# Reading a Binder Surface on the AP Complex Sigma Subunit

The target is the sigma subunit of an AP complex from Pezizales, part of the machinery that sorts cargo into membrane vesicles. At the site studied here, one aspartate stands out: an acidic residue with greasy neighbors, leucine on one side and phenylalanine on the other. A binder here has to satisfy both characters at once.

Target sequence: MINAVLVFNNNGQPRLTKFYSQIDVSLQQKLLNQIFTLVASRPPTACNFLPLPPLLAGAASTAFSTDNPTRVIYRHYATLYFIIISDDLESELGLLDLIQVFVEALDRLFENVCELDLIFNFETLHQVLAEMVQGGCVVETDIGKVVSAVRDAKGVVRRPVGGGIHKVTGRSRGSSAGLSGDGGGAVWTGR

Starting binder: SLYFFSENEKRLLRAMNEPFRMYDAGDDRYEEYLEDLAKQYSPEEAEFMRELMRLRREYRRIKR

In silico complex, binder last:
């Protein structure tokens, strides 16, 4: 079971916080701060999944109402951390792949997706996640289906430019940005 | 630093819909409209709304 999906910027500011159980707000804040500190302290070469440390494991067991071991699965994309908190019944490699699908779906919806896209389109961000994960269970992993379902729900009239442009917001103003923002950060512009 | 964790922050972001539309449409009166709108909010909330406008201007520059 997936217990939470979290997105933070490099400063530890949340951009998405989804908990799949009812958790006291003060406990949510404590977990958010501790999980970000844990993940952000890791070197770039560290494994992208780990068990929760003993100090956090008790708080997570209480918060998620589970005796099952809790895992942290994450990917760092330039300016954003994508984090999944799950029990040990989920495949860690499968959840790493799920993060990749989530990010690629966002990139199709927002041309050269960046942090400001998530800020100004937070409802769309939650809709993308809702198409992929329901009640802590993975229900869709096909990027095309996720993107199509989100676009249909919004009723956005879409005009392809260059045969693959993802559009959710006001690109009708004309001139497109450069083809790729930064050659190193393929999915994110690093802004 | 902006994030969408509280219902008040979501409410403030939605209140910014009209200043954002004015800016996006090139209506130079968006600043005056925003300052009049911000008078209905606390000083802290008004400061947050001004920061949202600054970020919107950067966002439109990036996504041009």
């Amino acid at each position: 079971m997936i217990n939470a999906v979290l997105v933070f910027n490099n400063n530890g500011q949340p951009r998405l916080t989804k908990f799949y159980s009812q958790i006291d707000v003060s406990l949510q804040q404590k977990l958010l701060n501790q999980i970000f500190t844990l993940v952000a302290s890791r070197p770039p070469t560290a494994c992208n999944f780990l068990p929760l440390p003993p100090l956090l494991a008790g708080a997570a067991s209480t918060a998620f109402s589970t005796d099952n071991p809790t895992r942290v699965i994450y990917r760092h994309y330039a300016t954003l951390y994508f984090i999944i908190i799950s029990d040990d019944l989920e495949s860690e490699l499968g959840l790493l792949d799920l993060i990749q699908v989530f990010v690629e779906a966002l990139d199709r919806l927002f041309e050269n997706v960046c942090e400001l896209d998530l800020i100004f389109n937070f409802e769309t961000l939650h809709q993308v996640l809702a198409e992929m994960v329901q009640g802590g269970c993975v229900v869709e992993t096909d990027i095309g289906k996720v993107v199509s379902a989100v676009r249909d729900a919004k009723g956005v009239v879409r005009r392809p430019v260059g045969g693959g442009i993802h559009k959710v917001t006001g690109r009708s103003r004309g001139s497109s940005a450069g083809l790729s923002g930064d050659g190193g950060g393929a999915v994110w512009t690093g802004r | 630093s902006l994030y969408f964790f509280s219902e008040n922050e979501k409410r403030l972001l939605r209140a910014m819909n009209e200043p954002f539309r004015m800016y996006d449409a090139g209506d130079d009166r968006y600043e005056e409209y925003l300052e009049d709108l911000a008078k209905q909010y606390s000083p802290e909330e008004a400061e947050f709304m001004r920061e949202l406008m600054r970020l919107r201007r950067e966002y439109r520059r990036i996504k041009r």

That aspartate is the target's D117. In the starting design, a small helical protein, two residues of helix 3 reach it: Y59 packs on it and hydrogen-bonds to it, and K63 forms a salt bridge with it. Around it, binder residues L13, F20, L55 and Y59 pack on the target's F120, while K10 and L13 pack on its F122. R14 forms a salt bridge with the target's E123.

No binding effect described here was measured; structures and outcomes alike are computed predictions. Each step applies a few mutations to the running best, the design that all earlier steps have left in the lead.

## The D117 corner

Is the K10->W, K63->Y, R64->I variant an improvement over the running best for binding the target? No, it's predicted to be a large step backward, so the starting design remains the running best. K10, on helix 1, packs on the target's F122. K63, near the end of helix 3, bridges to D117 and hydrogen-bonds to the backbone of the target's E111 and N112. R64, in the tail, has no steady contact. The model can't place the new binder with confidence, so its contacts can't be read. One likely factor is that tyrosine lacks the positive charge that lysine offers D117, though three mutations arrive together.

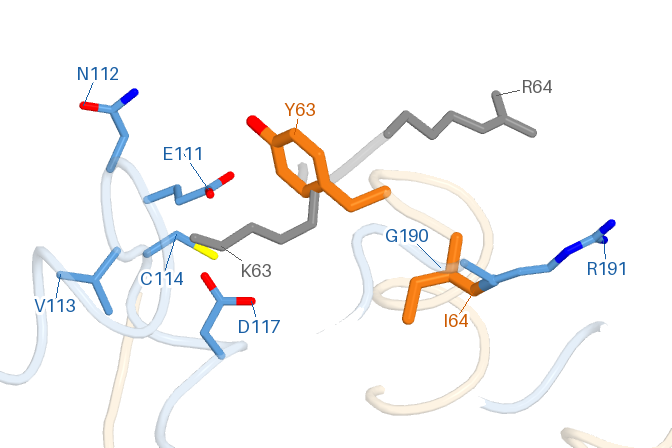
Close-up of K63->Y and R64->I, with old side chains in gray, new ones in orange and target residues, including E111, N112 and D117, in blue. These views use one predicted model apiece and draw its polar contacts as dashes; the text goes by what most predictions agree on, which may be fewer bonds.

## The N-terminal segment and helix 1

Assuming the F5->P, S6->D, D28->P variant were built, would it beat the running best at binding the target? Most likely, yes, and all three mutations are carried forward. F5, in the N-terminal loop, only grazes the target's T17, and P5 only grazes Q29. D28, in a loop, touches nothing before or after its change. The clearest difference is at the start of helix 1: S6 has no steady contact, while D6 packs on T17 and hydrogen-bonds to it. Aspartate is larger than serine and charged, which may help it engage this polar neighbor. The pose also shifts, and the binder's Y3 now packs on the target's Q13, so credit can't be assigned to one mutation.

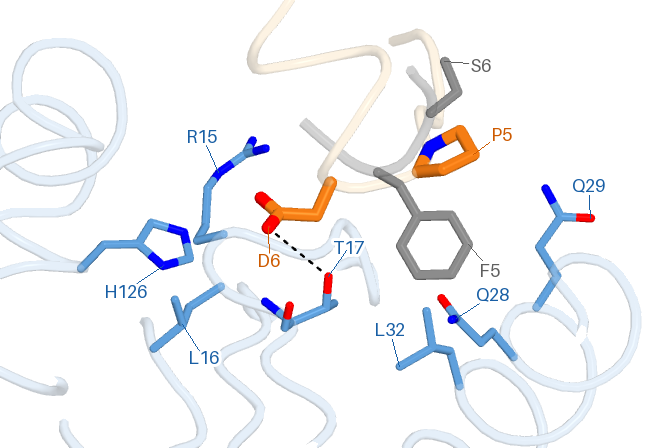
Close-up of F5->P and S6->D beside the target's T17, Q28, Q29 and H126.

True or false: E9->M, K10->M, R56->Y would cost the binder some of its binding to the target. False; it is predicted to gain binding, by a large margin, and becomes the running best. On helix 1, E9 gives up a salt bridge with the target's R15, and M9 packs on F122 instead. K10 packs on F122 and H126 and hydrogen-bonds to H126; M10 packs on F122 and E123. On helix 3, residue 56 packs on F120 both as arginine and as tyrosine. Methionine is uncharged and greasy, a plausible match for F122. The pose shifts too, and Y3 trades Q13 for packing on T17 and hydrogen bonds to T17 and Q28, so the gain may be shared.

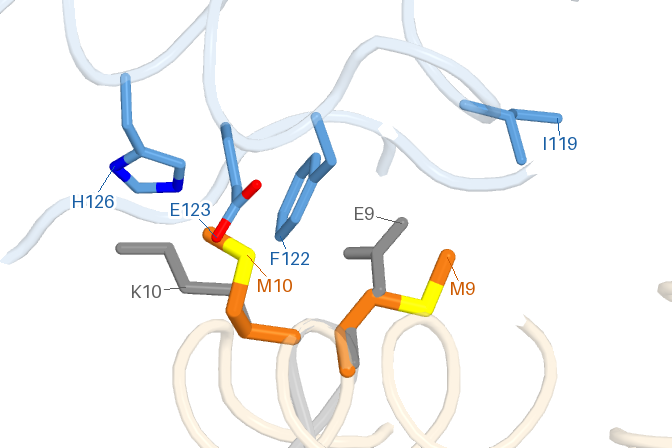
Close-up of E9->M and K10->M near the target's F122, E123 and H126, with the old binder laid onto the new pose.

## The L116 face of helix 3

Is the L2->V, P19->V, E58->I variant an improvement over the running best for binding the target? Yes, a predicted improvement, and it is carried forward. L2, in the N-terminal loop, and P19, on helix 1, have no steady contact with the target before or after. E58, on helix 3, packs on the target's L116, and so does I58. The likely benefit is chemical: isoleucine sets a greasy side chain against leucine, where glutamate sets a charged one. The pose shifts slightly in ways the contacts don't detail, so this remains an inference.

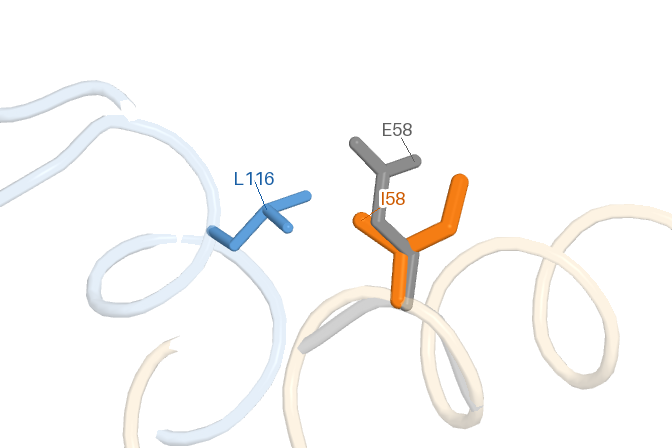
Close-up of E58->I at the target's L116, with the old binder laid onto the new pose.

## Y3 and the two ends of the interface

Assuming the Y3->F, I62->A, K63->R variant were built, would it beat the running best at binding the target? Probably not; they'd be about even by prediction, and the running best stays. Y3, in the N-terminal loop, packs on the target's P14, T17, V25, Q28, Q29 and L32, with hydrogen bonds to T17 and Q28. F3 loses both bonds and the T17 packing but keeps the rest. On helix 3, A62 gives up I62's packing on G183, while R63 keeps the D117 salt bridge and the bonds to the backbone of E111 and N112, losing only the one to F110. Phenylalanine keeps the aromatic ring and arginine keeps the positive charge, which may be why so little changes.

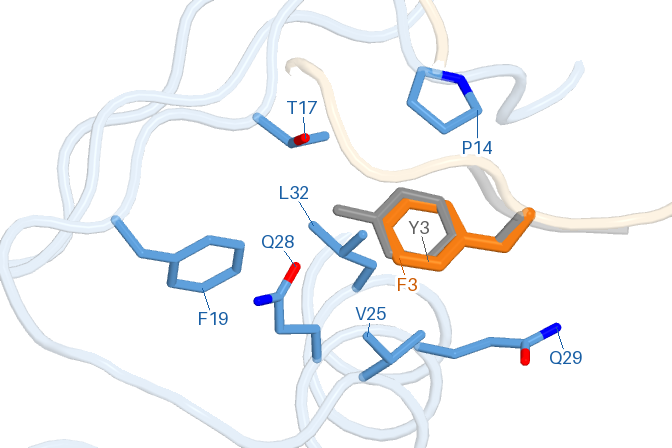
Close-up of Y3->F among the target's P14, T17, V25, Q28, Q29 and L32.

True or false: D6->L, L55->I, Y59->R would cost the binder some of its binding to the target. True, much of the binding is predicted to be lost, and the running best is unchanged. D6 hydrogen-bonds to T17, to its backbone and to H126, and packs on T17, F122 and H126. On helix 3, L55 packs on L116 and F120, while Y59 packs on L116, D117 and F120 and hydrogen-bonds to D117 and N121. The altered binder has no reliable modelled placement, so no new contacts can be compared. Leucine's side chain can't hydrogen-bond as D6 does, which may contribute.

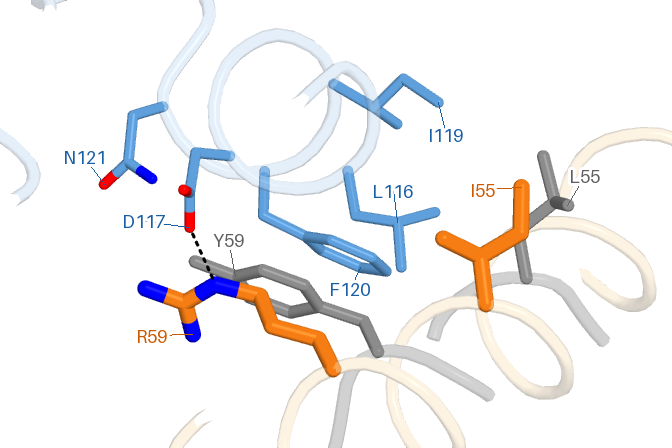
Close-up of L55->I and Y59->R near the target's L116, D117, F120 and N121.

Is the R21->Y, Y59->L, K63->N variant an improvement over the running best for binding the target? No, it's a large step backward in the predictions, and it is set aside. R21, on helix 1, touches nothing in either form. L59 still packs on L116 and F120 but loses D117 and N121, and N63 loses every contact K63 had. D117 is thus left without either of its partners. Leucine is nonpolar and asparagine is uncharged, so neither can replace what was there; that probably accounts for part of the loss.

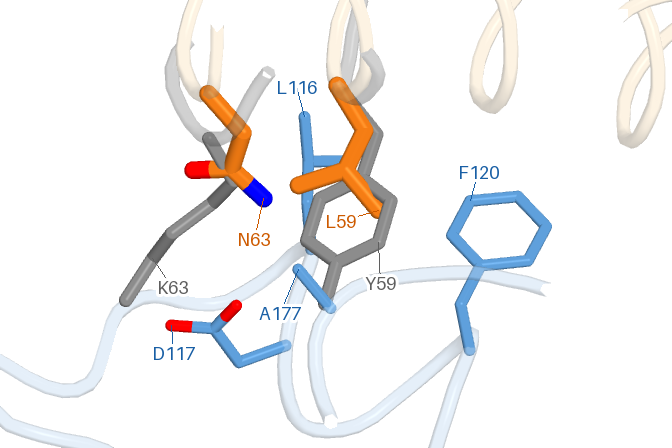
Close-up of Y59->L and K63->N around the target's L116, D117 and F120, with the old binder laid onto the new pose.

## The phenylalanine strip and its polar rim

Assuming the L13->N, R14->Q, L55->M variant were built, would it beat the running best at binding the target? Probably not; it is expected to fall short, and the running best holds. On helix 1, L13 packs on F120 and F122, but N13 only brushes I119 and F120. Its neighbor R14 has a salt bridge with E123, which Q14 replaces with a hydrogen bond. On helix 3, M55 keeps L55's packing on L116 and F120 and adds I119. That extra contact doesn't rescue the design. Asparagine is polar, a poor match for two phenylalanines, so position 13 is a reasonable suspect, though not an isolated one.

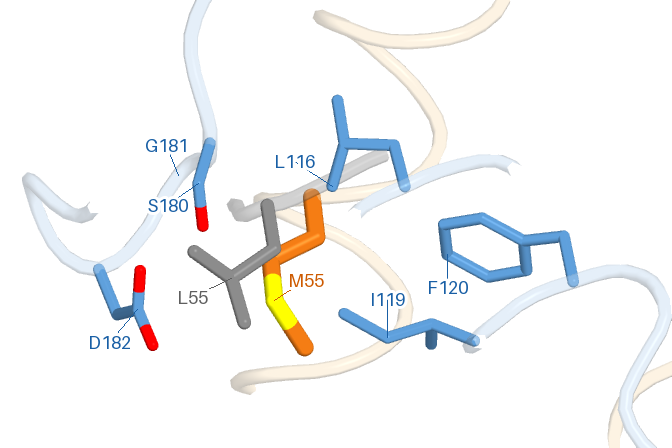
Close-up of L55->M near the target's L116, I119 and F120.

True or false: D6->Y, I58->M, K63->T would cost the binder some of its binding to the target. True, some binding is predicted to be lost, and the running best remains. Y6 still packs on F122 and H126 but loses T17 and all its hydrogen bonds. M58 only skims L116, and T63 reaches nothing. With the shifted pose, Y3 also leaves V25, M10 leaves H126 and L13 leaves F120. Threonine is short and uncharged, so losing the bridge to D117 is unsurprising; how much each change matters can't be separated.

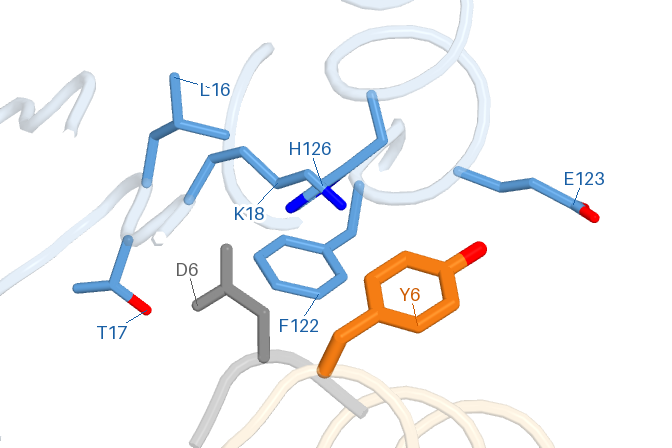
Close-up of D6->Y beside the target's T17, F122 and H126.

Is the F20->L, R21->Y, D24->I variant an improvement over the running best for binding the target? No, it's a large predicted step backward, and none of it is kept. All three positions lie on helix 1, but only F20 touches the target, packing on F120. L20 has no steady contact. Positions 21 and 24 make none before or after. The pose shifts: R14 gains packing on F122, while Y3 loses its T17 packing and its hydrogen bonds to T17 and Q28. Leucine is smaller than phenylalanine and not aromatic, which may explain the lost contact with F120.

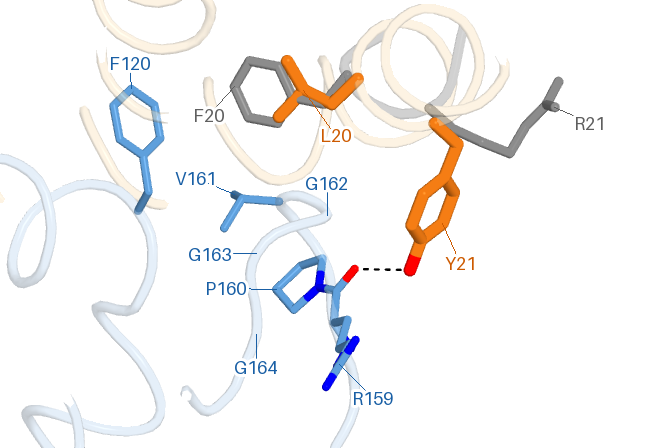
Close-up of F20->L and R21->Y, with the target's F120 among the residues drawn.

## The T17 and H126 contacts of D6

Assuming the D6->L, A25->L, Y59->N variant were built, would it beat the running best at binding the target? Probably not; it is predicted to fall far short, leaving the running best in place. L6 drops D6's contacts with T17, F122 and H126 and packs on P14, R15 and L16 instead. A25, on helix 1, has no steady contact in either form. N59 keeps its packing on L116 and F120 and a hydrogen bond to D117, but loses N121. Elsewhere, M9 and L13 gain I119 and R14 gains F122, while Y3 loses T17 and V25. Leucine's nonpolar side chain can't restore D6's hydrogen bonds, a likely part of the deficit.

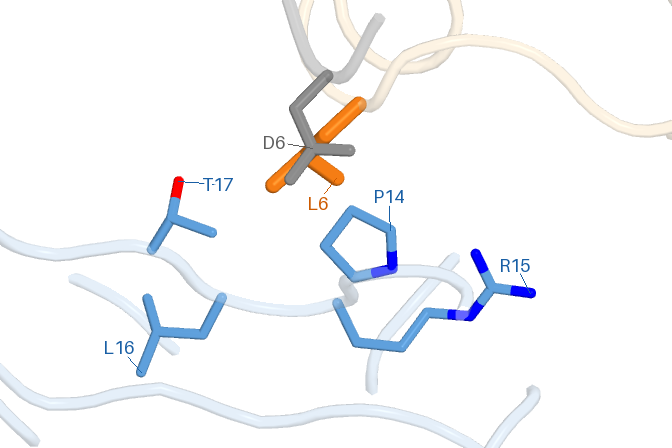
Close-up of D6->L near the target's P14, R15, L16 and T17, with the old binder laid onto the new pose.

True or false: D6->S, Y59->R, R64->Q would cost the binder some of its binding to the target. True, binding is lost, and heavily, in the predictions; the running best stands. S6 keeps hydrogen bonds to the backbone of T17 and to H126 and still packs on F122, but loses its bond to T17's side chain and its packing on T17 and H126. R59 packs on L116 and F120 and forms a salt bridge with D117, yet loses N121. Position 64 touches nothing either way. Y3 also loses P14, I58 loses L116 and K63 loses the backbone of F110. Serine is smaller than aspartate, which may cost some packing, but so many contacts survive that they don't fully explain so large a drop.

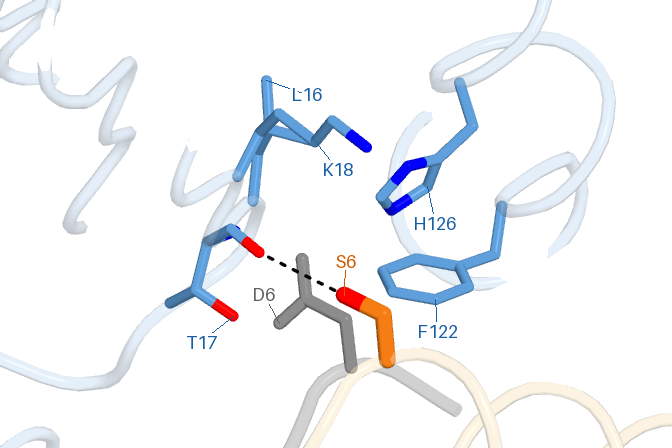
Close-up of D6->S beside the target's T17, F122 and H126.

Is the D6->Q, R14->K, I58->V variant an improvement over the running best for binding the target? No, it's a large step backward by prediction, and the running best is retained. Q6 keeps every hydrogen bond D6 makes but none of its packing. K14 barely reaches E123, losing R14's salt bridge. V58 keeps L116 and adds G183. With the shifted pose, Y3 loses its T17 contacts and V25. Lysine is positively charged like arginine, so charge alone doesn't seem to secure the E123 contact. The contacts don't show which change does the most harm.

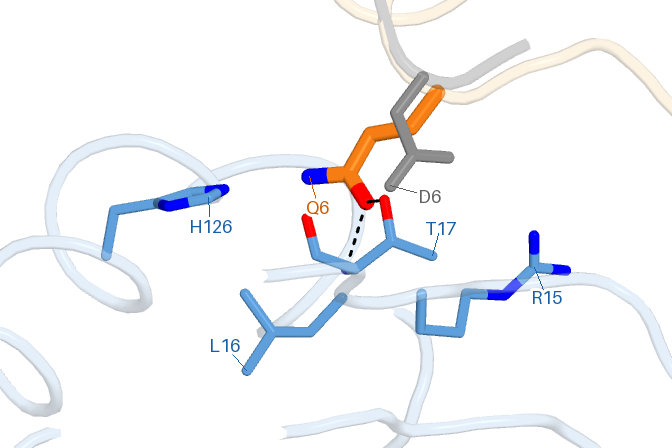
Close-up of D6->Q near the target's T17 and H126, with the old binder laid onto the new pose.

## Y3 again, and the outer surface

Assuming the Y3->K, D24->E, I62->M variant were built, would it beat the running best at binding the target? Probably not; the prediction has it falling short, and the running best continues. K3 packs on P14, Q29 and L32, and its backbone hydrogen-bonds to Q29, but T17, V25 and Q28 are lost. Position 24 stays free of the target. M62 swaps packing on G183 for a faint touch on C114 and L116, and K63 loses its bonds to the backbone of F110 and E111. Lysine has no aromatic ring, which probably limits how well it fills Y3's place.

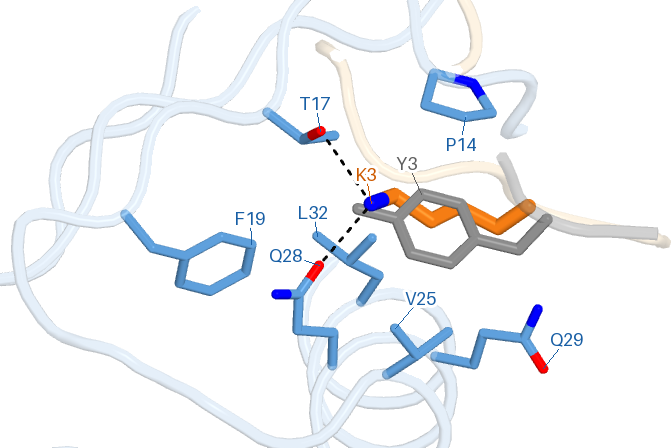
Close-up of Y3->K among the target's P14, T17, V25, Q28, Q29 and L32.

True or false: Y3->D, N17->L, I62->V would cost the binder some of its binding to the target. True, some binding is predicted to be lost, and the running best is unchanged. D3 keeps only P14 out of Y3's whole set of partners. N17, on helix 1, makes no steady contact before or after, V62 loses G183, and K63 loses the backbone of F110. Aspartate is small and charged, so it likely can't replace a broad aromatic side chain here.

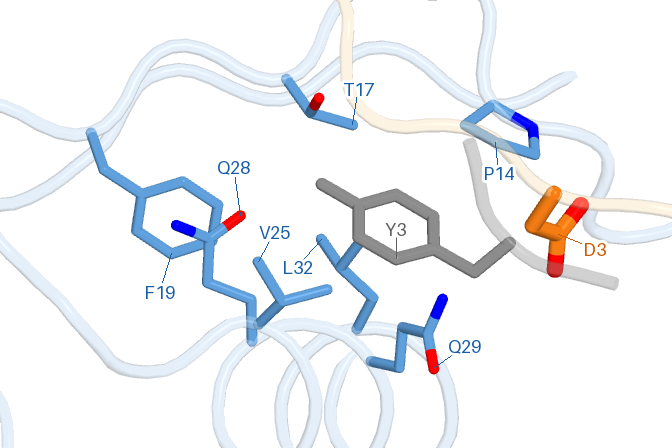
Close-up of Y3->D among the target's P14, T17, V25, Q28, Q29 and L32.

Is the R21->K, A25->E, R64->V variant an improvement over the running best for binding the target? No, it's about on par by prediction, so the running best stays as it was. Neither the old nor the new residue at any of these positions has a steady contact with the target. The pose shifts, but no contact change stands out. Residues outside the interface would be expected to matter less, and this result fits that.

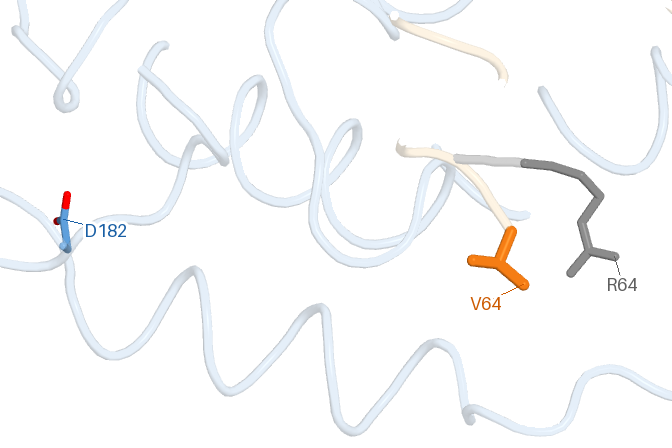
Close-up of R64->V, with the target's D182 drawn.

Assuming the D6->Q, R14->N, A25->E variant were built, would it beat the running best at binding the target? Probably not; it is predicted to fall far short, and the running best is kept. Q6 again holds D6's hydrogen bonds while losing its packing on T17, F122 and H126. N14 has no steady contact, so the E123 salt bridge is gone, and position 25 touches nothing. Y3 again loses T17 and V25. Asparagine is shorter than arginine and uncharged, which fits the loss at E123, but positions 6 and 14 change together here, so their effects can't be told apart.

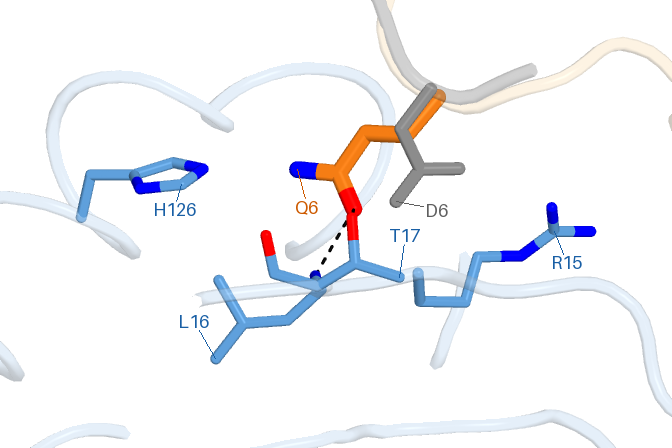
Close-up of D6->Q near the target's T17 and H126, with the old binder laid onto the new pose.

## The interface as a whole

The overall best is the design reached with L2->V, P19->V and E58->I, built on the two gains before it. It is predicted to bind far better than the starting design, through a confidently modelled interface.

Final binder: SVYFPDENMMRLLRAMNEVFRMYDAGDPRYEEYLEDLAKQYSPEEAEFMRELMRLYRIYRRIKR

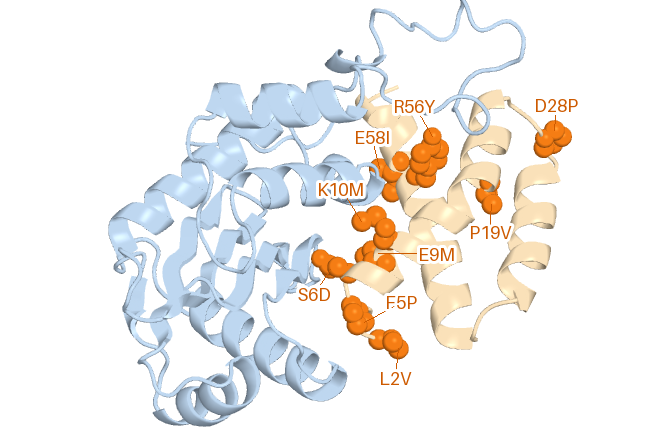
The whole final complex, with the target in pale blue, the binder in pale orange and the side chains that differ from the start as orange spheres.

## What this target wants from a binder

The predictions favor a greasy center with polar contacts around it. On helix 1, methionines at 9 and 10 suit F122, leucine at 13 suits F120 and F122, and phenylalanine at 20 suits F120. On helix 3, leucine at 55, tyrosine at 56 and isoleucine at 58 cover L116 and F120. Valine or methionine at 58, and isoleucine or methionine at 55, appear only in weaker designs, always with other mutations.

At D117, a long, positively charged residue at 63 looks best: lysine or arginine, not tyrosine, asparagine or threonine. Tyrosine at 59 joins greasy packing to hydrogen bonds with D117 and N121. Every replacement tried there sits in a much weaker design, even an arginine that bridges to D117.

At position 3, an aromatic ring seems to matter more than the hydroxyl, since phenylalanine appears in a design on par while lysine and aspartate appear in weaker ones. At position 6, aspartate both packs and hydrogen-bonds around T17 and H126, and no substitute tried matches it. Arginine at 14 is favored for E123, though its replacements always came with other changes.

Avoid trading these contacts for small, polar or wrongly charged side chains. Position 62 seems more forgiving, as do surface positions such as 21, 25 and 64, where changes made together left predicted binding about the same. Because nearly every step combines mutations, these are leanings to test one at a time, not settled rules.